# An antibody Fv against a WD40 repeat protein

The surface covered by this binder is a patch of strands and loops on a WD40 repeat domain-containing protein from Planotetraspora silvatica. Leucines, alanines and a tryptophan line the strands, while the loops supply much of the charge. All structures and binding effects here are computed, and none has been tested by experiment.

Target sequence: MARATLTGHIDGVAAVVFRPDGTVLATVCRDRTARLWDVRSPYTPRPLGILEGHTDWIRGVAFSPDGIALATTSGDKAVRLWDVRSPNRPQQLAALKGHSAWVWGVAFSPDGTTLATAGGDNIVRLWRAAEGG

Starting Fv: VH: QVQLVQSGAEVKKPGSSVKVSCKASGGTLSMYAVSWVRQAPGQGLEWMGGIIPVADEINYAQKFQGRVTITADESTSTAYMELSSLRSEDTAVYYCARKPILPSVWEGSVWGQGTTVTVSS VL: QSVLTQPPSVSEAPRQRVTISCSGSSSNIGGYDVNWYQQLPGKAPKLLIYYDDERISGVSDRFSGSKSGTSASLAISGLQSEDEADYYCAAKDSSLNAYVFGGGTQLTVL

Co-folded model of the target and the binder:
Amino acid sequence: MARATLTGHIDGVAAVVFRPDGTVLATVCRDRTARLWDVRSPYTPRPLGILEGHTDWIRGVAFSPDGIALATTSGDKAVRLWDVRSPNRPQQLAALKGHSAWVWGVAFSPDGTTLATAGGDNIVRLWRAAEGG
Amino acid sequence: QVQLVQSGAEVKKPGSSVKVSCKASGGTLSMYAVSWVRQAPGQGLEWMGGIIPVADEINYAQKFQGRVTITADESTSTAYMELSSLRSEDTAVYYCARKPILPSVWEGSVWGQGTTVTVSS
Amino acid sequence: QSVLTQPPSVSEAPRQRVTISCSGSSSNIGGYDVNWYQQLPGKAPKLLIYYDDERISGVSDRFSGSKSGTSASLAISGLQSEDEADYYCAAKDSSLNAYVFGGGTQLTVL
């Protein structure tokens, strides 16, 4: 049986992901928000911050490997990066543009220096912050 | 390793414009916020504006609104700052600086060497 | 005049500790991370501290940052003559919709 139910989203929840340390859950939704949840207790999960800014359904979500950044993807064609070091007060870092259609998939490289996004424009984009030699 | 290489010193007359370039050599401006900061002789650092090229986001300090234009060309990894209607008080060293937009890579923060702009008649 | 207030100068003897203050408001330090920059004479600034208290790789642990409410501090222990520089705090400001530097603090090692 379920130990707890996390409520607050007002439309279909499209994806969930744990922060790597297992203590925070991110949820993304057709209500155009992402939400963070304290899940250290399986019986008493607690709402944290709400990520607002997307103008269409959020489809994908990923934490960086160190858990301090979150990426969200949306039908608004944007990939948004969020500082989630303080999950009670998430802050947007940037809205990445470049996809010409809905963005579905997102993942960080294991070292956290590259973000991959997959769009309905038939393109996978690699967003690299680390310099290559 | 990565360097921000700025264009050379300029001497300008009042009322003219200057355009300073900032090229990321051995690196990129993609996934970075690029700022322009000036320093008049003997004075502190003054933020003029910045650009996040991948977000098409440009912000200007109110003091420079209408006189400054900041652009970037991701294909050449070069940012530009143009300041118009120059006055003698615009005499300063102009710096570009990049800082990462991904929090895990803050070690990629670097400043250019500075470009001296002298405005005199 | 900057919305981030720093003392214009501080001085202290070698091997002692000095603290440089940065006073702001809820629209800047109270809501956003503080960075600290060092500018050696004749050089471009360089980042020392980000996220209020994180050191850039290669920066001595003699440098430490802290934040309380709307104020931030840079502490430098074990002062050495090569620490003589100008130090700037900086943060985003939501009222100005801008990044802001403090006025700067000139450190003299006596």

Numbering runs sequentially along each chain. Binder residues are marked heavy or light, and all others belong to the target. Each candidate is built on and compared with the template, the best design so far, which is initially the starting Fv.

## Heavy I101V/P103W

As a result of heavy I101V/P103W, much of the predicted affinity is lost. In the template's CDR-H3, heavy Ile101 rests against Leu81, and heavy Pro103 against Ile68, Ala69 and Leu93. The candidate cannot be placed reliably on the target. Replacing a compact, rigid proline with tryptophan may crowd the site, but the shortened neighbor could also contribute.

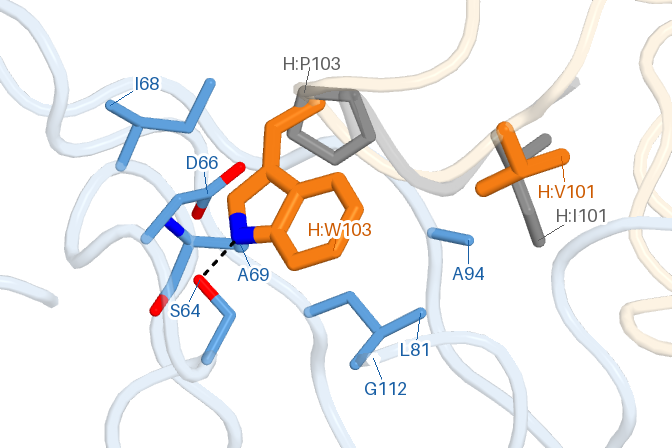
Heavy I101V/P103W near Ile68, Ala69 and Leu81, with old side chains gray, new ones orange and target residues blue. Each close-up shows one of several predicted models, with close polar atoms joined by dashes; the text follows the consensus of the predictions, so the two can differ.

## Heavy Y32F/light Y32K

Grafting heavy Y32F/light Y32K onto the template leaves its modeled grip essentially unchanged. Heavy Tyr32 in CDR-H1 hydrogen-bonds to Glu131 and the Ala129 backbone; phenylalanine, lacking the hydroxyl, simply leans on Ala129. In CDR-L1, light Tyr32 lies against Gln91, which lysine only grazes. Neither tyrosine appears essential.

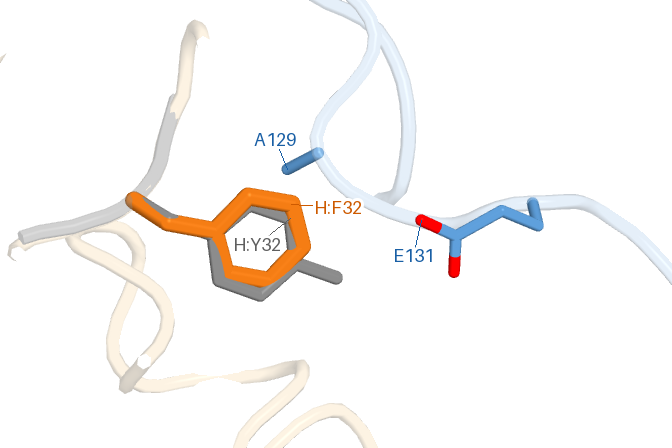
Heavy Y32F beside Ala129 and Glu131.

## Heavy Y32H

If heavy Y32H is applied, binding is expected to stay flat. The shorter histidine gives up the tyrosine's hydrogen bonds and only brushes Ala129 and Glu131. Elsewhere, heavy Leu102 gains contact with Phe108, and light Gly31 loses its backbone hydrogen bond to Gln91.

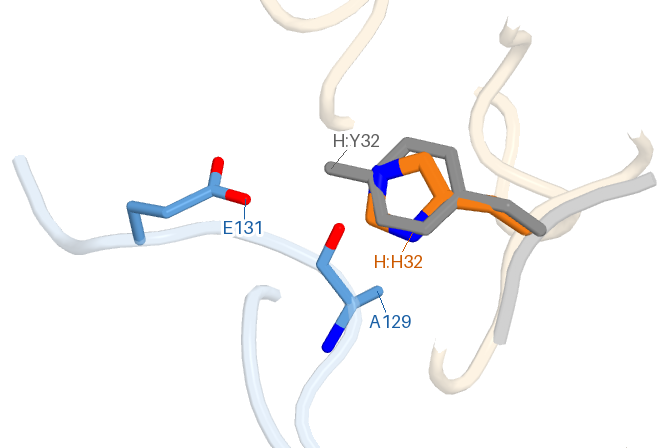
Heavy Y32H beside Ala129 and Glu131.

## Heavy S30D

If heavy S30D is made, predicted binding is comparable. Heavy Ser30 in CDR-H1 scarcely reaches Arg128, and aspartate does no more, so the opposite charges form no salt bridge. The bond from light Gly31 to Gln91 again disappears without evident cost.

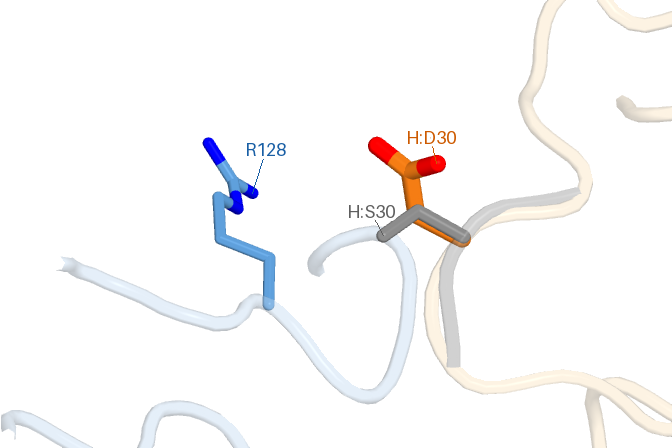
Heavy S30D near Arg128.

## Heavy V54E

For heavy V54E, the computed call is no appreciable difference. Heavy Val54 in CDR-H2 nestles against Leu96 and Trp127 and forms a backbone-to-backbone hydrogen bond with Lys97. Glutamate keeps that bond and the Trp127 contact, while exchanging Leu96 for a salt bridge to Arg125. The new charge pair may just offset the lost hydrophobic contact.

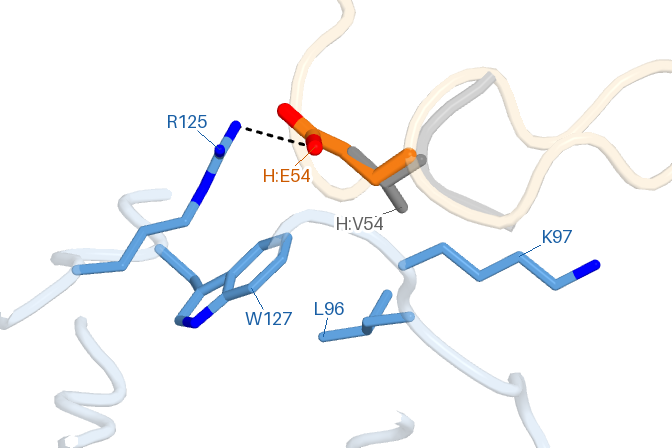
Heavy V54E among Leu96, Lys97, Arg125 and Trp127.

## Light G31A

The binder is changed by light G31A, with no net effect on predicted binding. The glycine's backbone hydrogen bond to Gln91 gives way to glancing contacts with Arg89 and Gln91. This bond seems to contribute little.

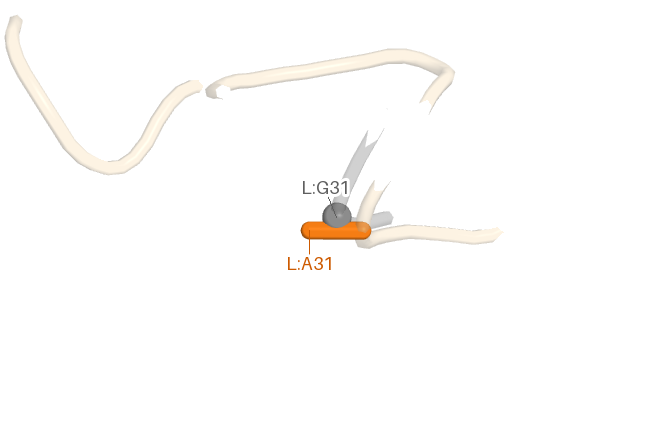
Light G31A, with no target residue close enough to be drawn.

## Heavy S30W

As a result of heavy S30W, modeled affinity is neither gained nor lost. Serine skims Arg128, and the much larger tryptophan merely skims Trp127. Since aspartate is also tolerated, this position probably lies too far out on the rim to matter much.

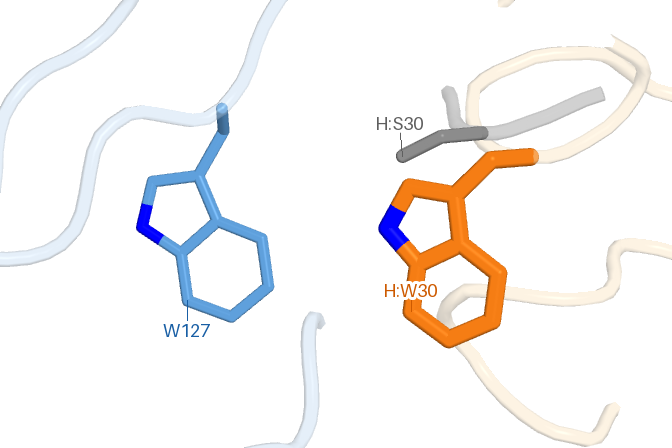
Heavy S30W near Trp127.

## Heavy P103F/light Y51E

Grafting heavy P103F/light Y51E onto the template greatly loosens its predicted grip. Heavy Pro103 ordinarily meets Ile68, Ala69 and Leu93, while light Tyr51 in CDR-L2 lies along Arg85. No trustworthy binding arrangement emerges for the candidate. The phenyl ring may fit poorly, or the glutamate may be repelled by nearby Asp83; the pair cannot separate these explanations.

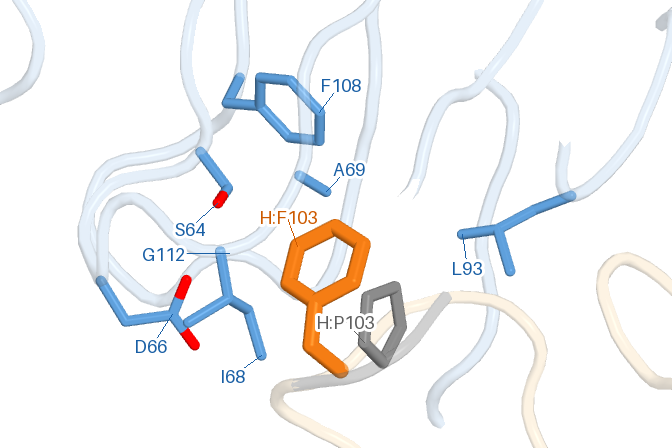
Heavy P103F near Ile68, Ala69 and Leu93.

## Heavy Y32F

If heavy Y32F is applied alone, computed binding stays level. Contact with Ala129 replaces the hydrogen bonds to Ala129 and Glu131, and heavy Leu102 picks up Phe108. As with histidine, the tyrosine hydroxyl appears dispensable.

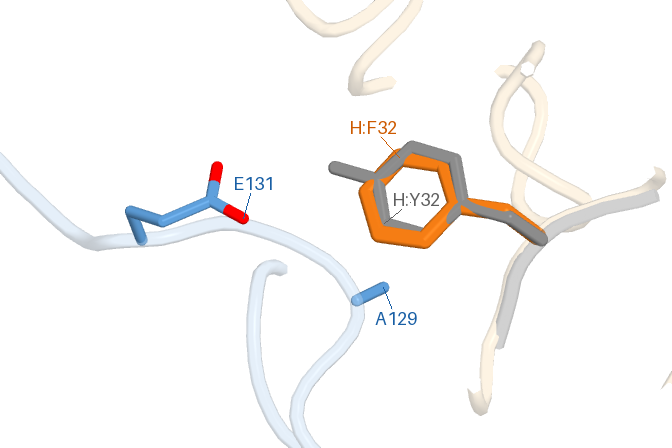
Heavy Y32F beside Ala129 and Glu131.

## Heavy P103Y

If heavy P103Y is made, binding is predicted to be poorer. Tyrosine keeps the proline's contacts with Ile68 and Leu93, loses Ala69, and hydrogen-bonds to Asp83. Heavy Ser104 also gains a bond to the Gly112 backbone. However, the backbone bonds from heavy Val54 to Lys97 and from light Gly31 to Gln91 are lost.

These distant losses suggest that the large ring shifts the binder's seating. Poor accommodation of an aromatic here would also fit the candidates carrying tryptophan and phenylalanine.

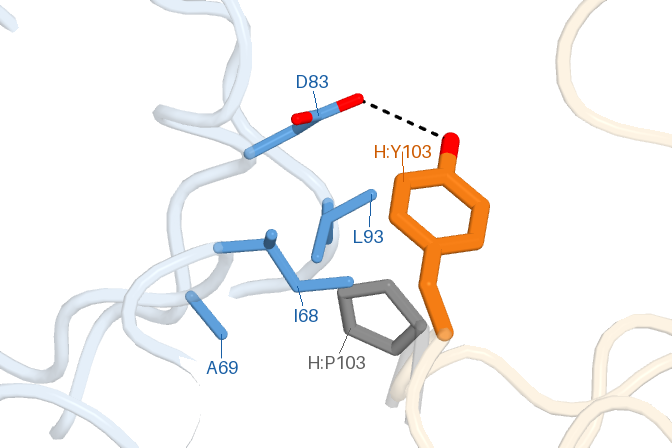
Heavy P103Y among Ile68, Ala69, Asp83 and Leu93.

## Light Y32Q

For light Y32Q, the predicted call is no real difference. Glutamine makes only marginal contact with Gln91, where the tyrosine ring sat closely. Together with the earlier lysine, this suggests that the binder depends little on this contact.

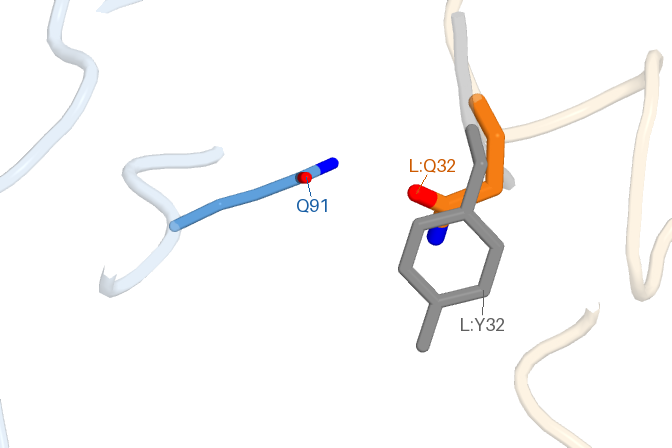
Light Y32Q beside Gln91.

## Heavy V54W

The binder is changed by heavy V54W, and severe impairment of binding is predicted. The valine fits against Leu96 and Trp127 with its backbone bonded to Lys97, whereas the tryptophan candidate finds no convincing position on the target. Because flexible glutamate is tolerated, the likely obstacle is the rigid bulk of the indole ring.

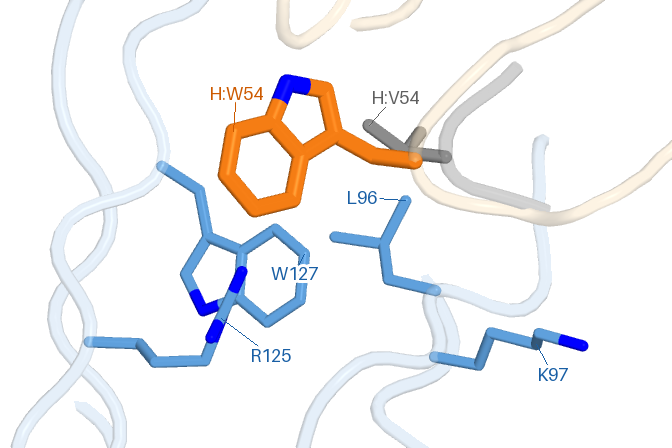
Heavy V54W among Leu96, Lys97, Arg125 and Trp127.

## Heavy V105F

As a result of heavy V105F, a large gain in affinity is predicted. Heavy Val105 in CDR-H3 touches Thr113 and Ala129; phenylalanine keeps both and extends to Gly112 and Ala130. These small loop residues plausibly leave room for a flat ring to cover surface that valine cannot reach.

The rest of the interface adjusts. Light Tyr51 now contacts and hydrogen-bonds to Asp83. Heavy Tyr32 loses its bond to Ala129, heavy Ile101 leaves Leu81, and heavy Pro103 leaves Ala69. This candidate becomes the template.

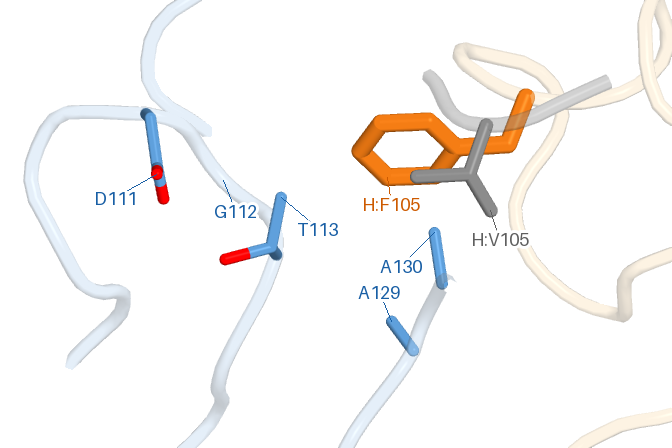
Heavy V105F near Gly112, Thr113, Ala129 and Ala130.

## Heavy M31W/light Y51D

Grafting heavy M31W/light Y51D onto the new template sharply weakens its modeled grip. Heavy Met31 in CDR-H1 sits among Leu96, Trp127, Arg128 and Ala129, while light Tyr51 engages Asp83 and Arg85. The candidate's placement is too uncertain to assign contacts. Tryptophan may overfill a niche suited to pliable methionine, and aspartate would put a like charge near Asp83. Either change could be responsible, and neither is kept.

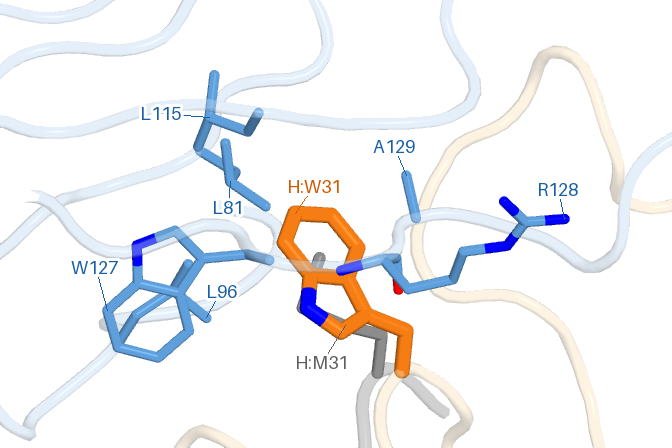
Heavy M31W among Leu96, Trp127, Arg128 and Ala129.

## Heavy Y32H/G108R

If heavy Y32H/G108R is applied, binding is expected to go up. Histidine surrenders the tyrosine's hydrogen bond and close contact with Glu131, remaining only loosely against it and Ala129. In CDR-H3, heavy Gly108 has no steady target contact, but the long arginine reaches the Glu131 backbone and hydrogen-bonds to it. Heavy Phe105 loses contact with Ala129.

Heavy Y32H alone makes little difference on the earlier template, so the arginine is a plausible source of the gain, although it is never tried separately. Both changes are carried forward.

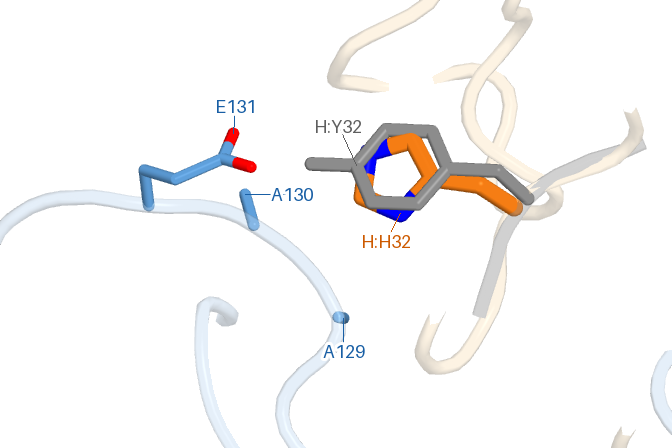
Heavy Y32H near Ala129, Ala130 and Glu131.

## The design with heavy Y32H/V105F/G108R

The best design overall carries heavy Y32H/V105F/G108R and retains the original light chain. It is predicted to bind far better than the starting Fv, with a confidently modeled interface.

Final Fv: VH: QVQLVQSGAEVKKPGSSVKVSCKASGGTLSMHAVSWVRQAPGQGLEWMGGIIPVADEINYAQKFQGRVTITADESTSTAYMELSSLRSEDTAVYYCARKPILPSFWERSVWGQGTTVTVSS VL: QSVLTQPPSVSEAPRQRVTISCSGSSSNIGGYDVNWYQQLPGKAPKLLIYYDDERISGVSDRFSGSKSGTSASLAISGLQSEDEADYYCAAKDSSLNAYVFGGGTQLTVL

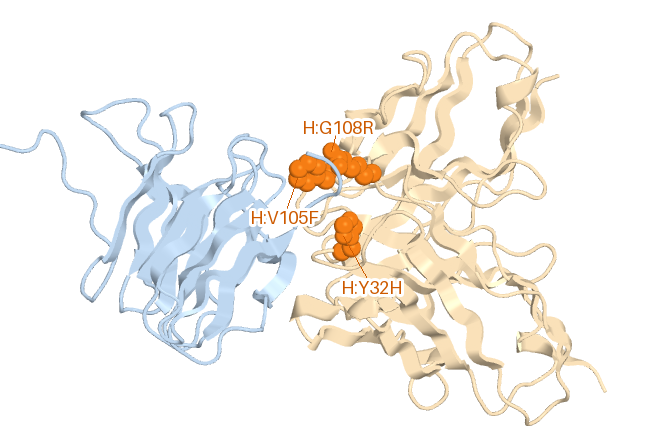
The whole final complex, with the target pale blue, the binder pale orange and side chains that differ from the start as orange spheres.

## What the predictions favor on this target

The predictions favor a hydrophobic center supplied by CDR-H3. Heavy Ile101, Leu102, Pro103 and Trp106 cover the region around Ile68, Leu81, Leu93 and Ala94, and heavy Ser104 hydrogen-bonds to Asp66. Compact proline is preferred at heavy 103, while an aromatic ring at heavy 105, over Gly112, Thr113 and Ala130, gives the largest predicted gain. Against Leu96 and Trp127, the models favor moderate size: methionine at heavy 31, and valine or glutamate at heavy 54.

Polar partners complete the modeled interface. Heavy Arg98 forms a salt bridge with Glu131, and heavy Arg108 reaches that residue's backbone. Light Tyr51 bonds to Asp83, while light Asp53 and Glu54 pair with Arg85. Heavy 30 and 32 and light 31 and 32 tolerate the substitutions tried.

The predictions argue against aromatics at heavy 103 and tryptophan at heavy 54. Tryptophan at heavy 31 and acidic residues at light 51 are also suspect, though they appear only in paired changes. Added bulk is favored where the target seems to leave room for it, and a new hydrogen bond or salt bridge does not by itself ensure better predicted binding.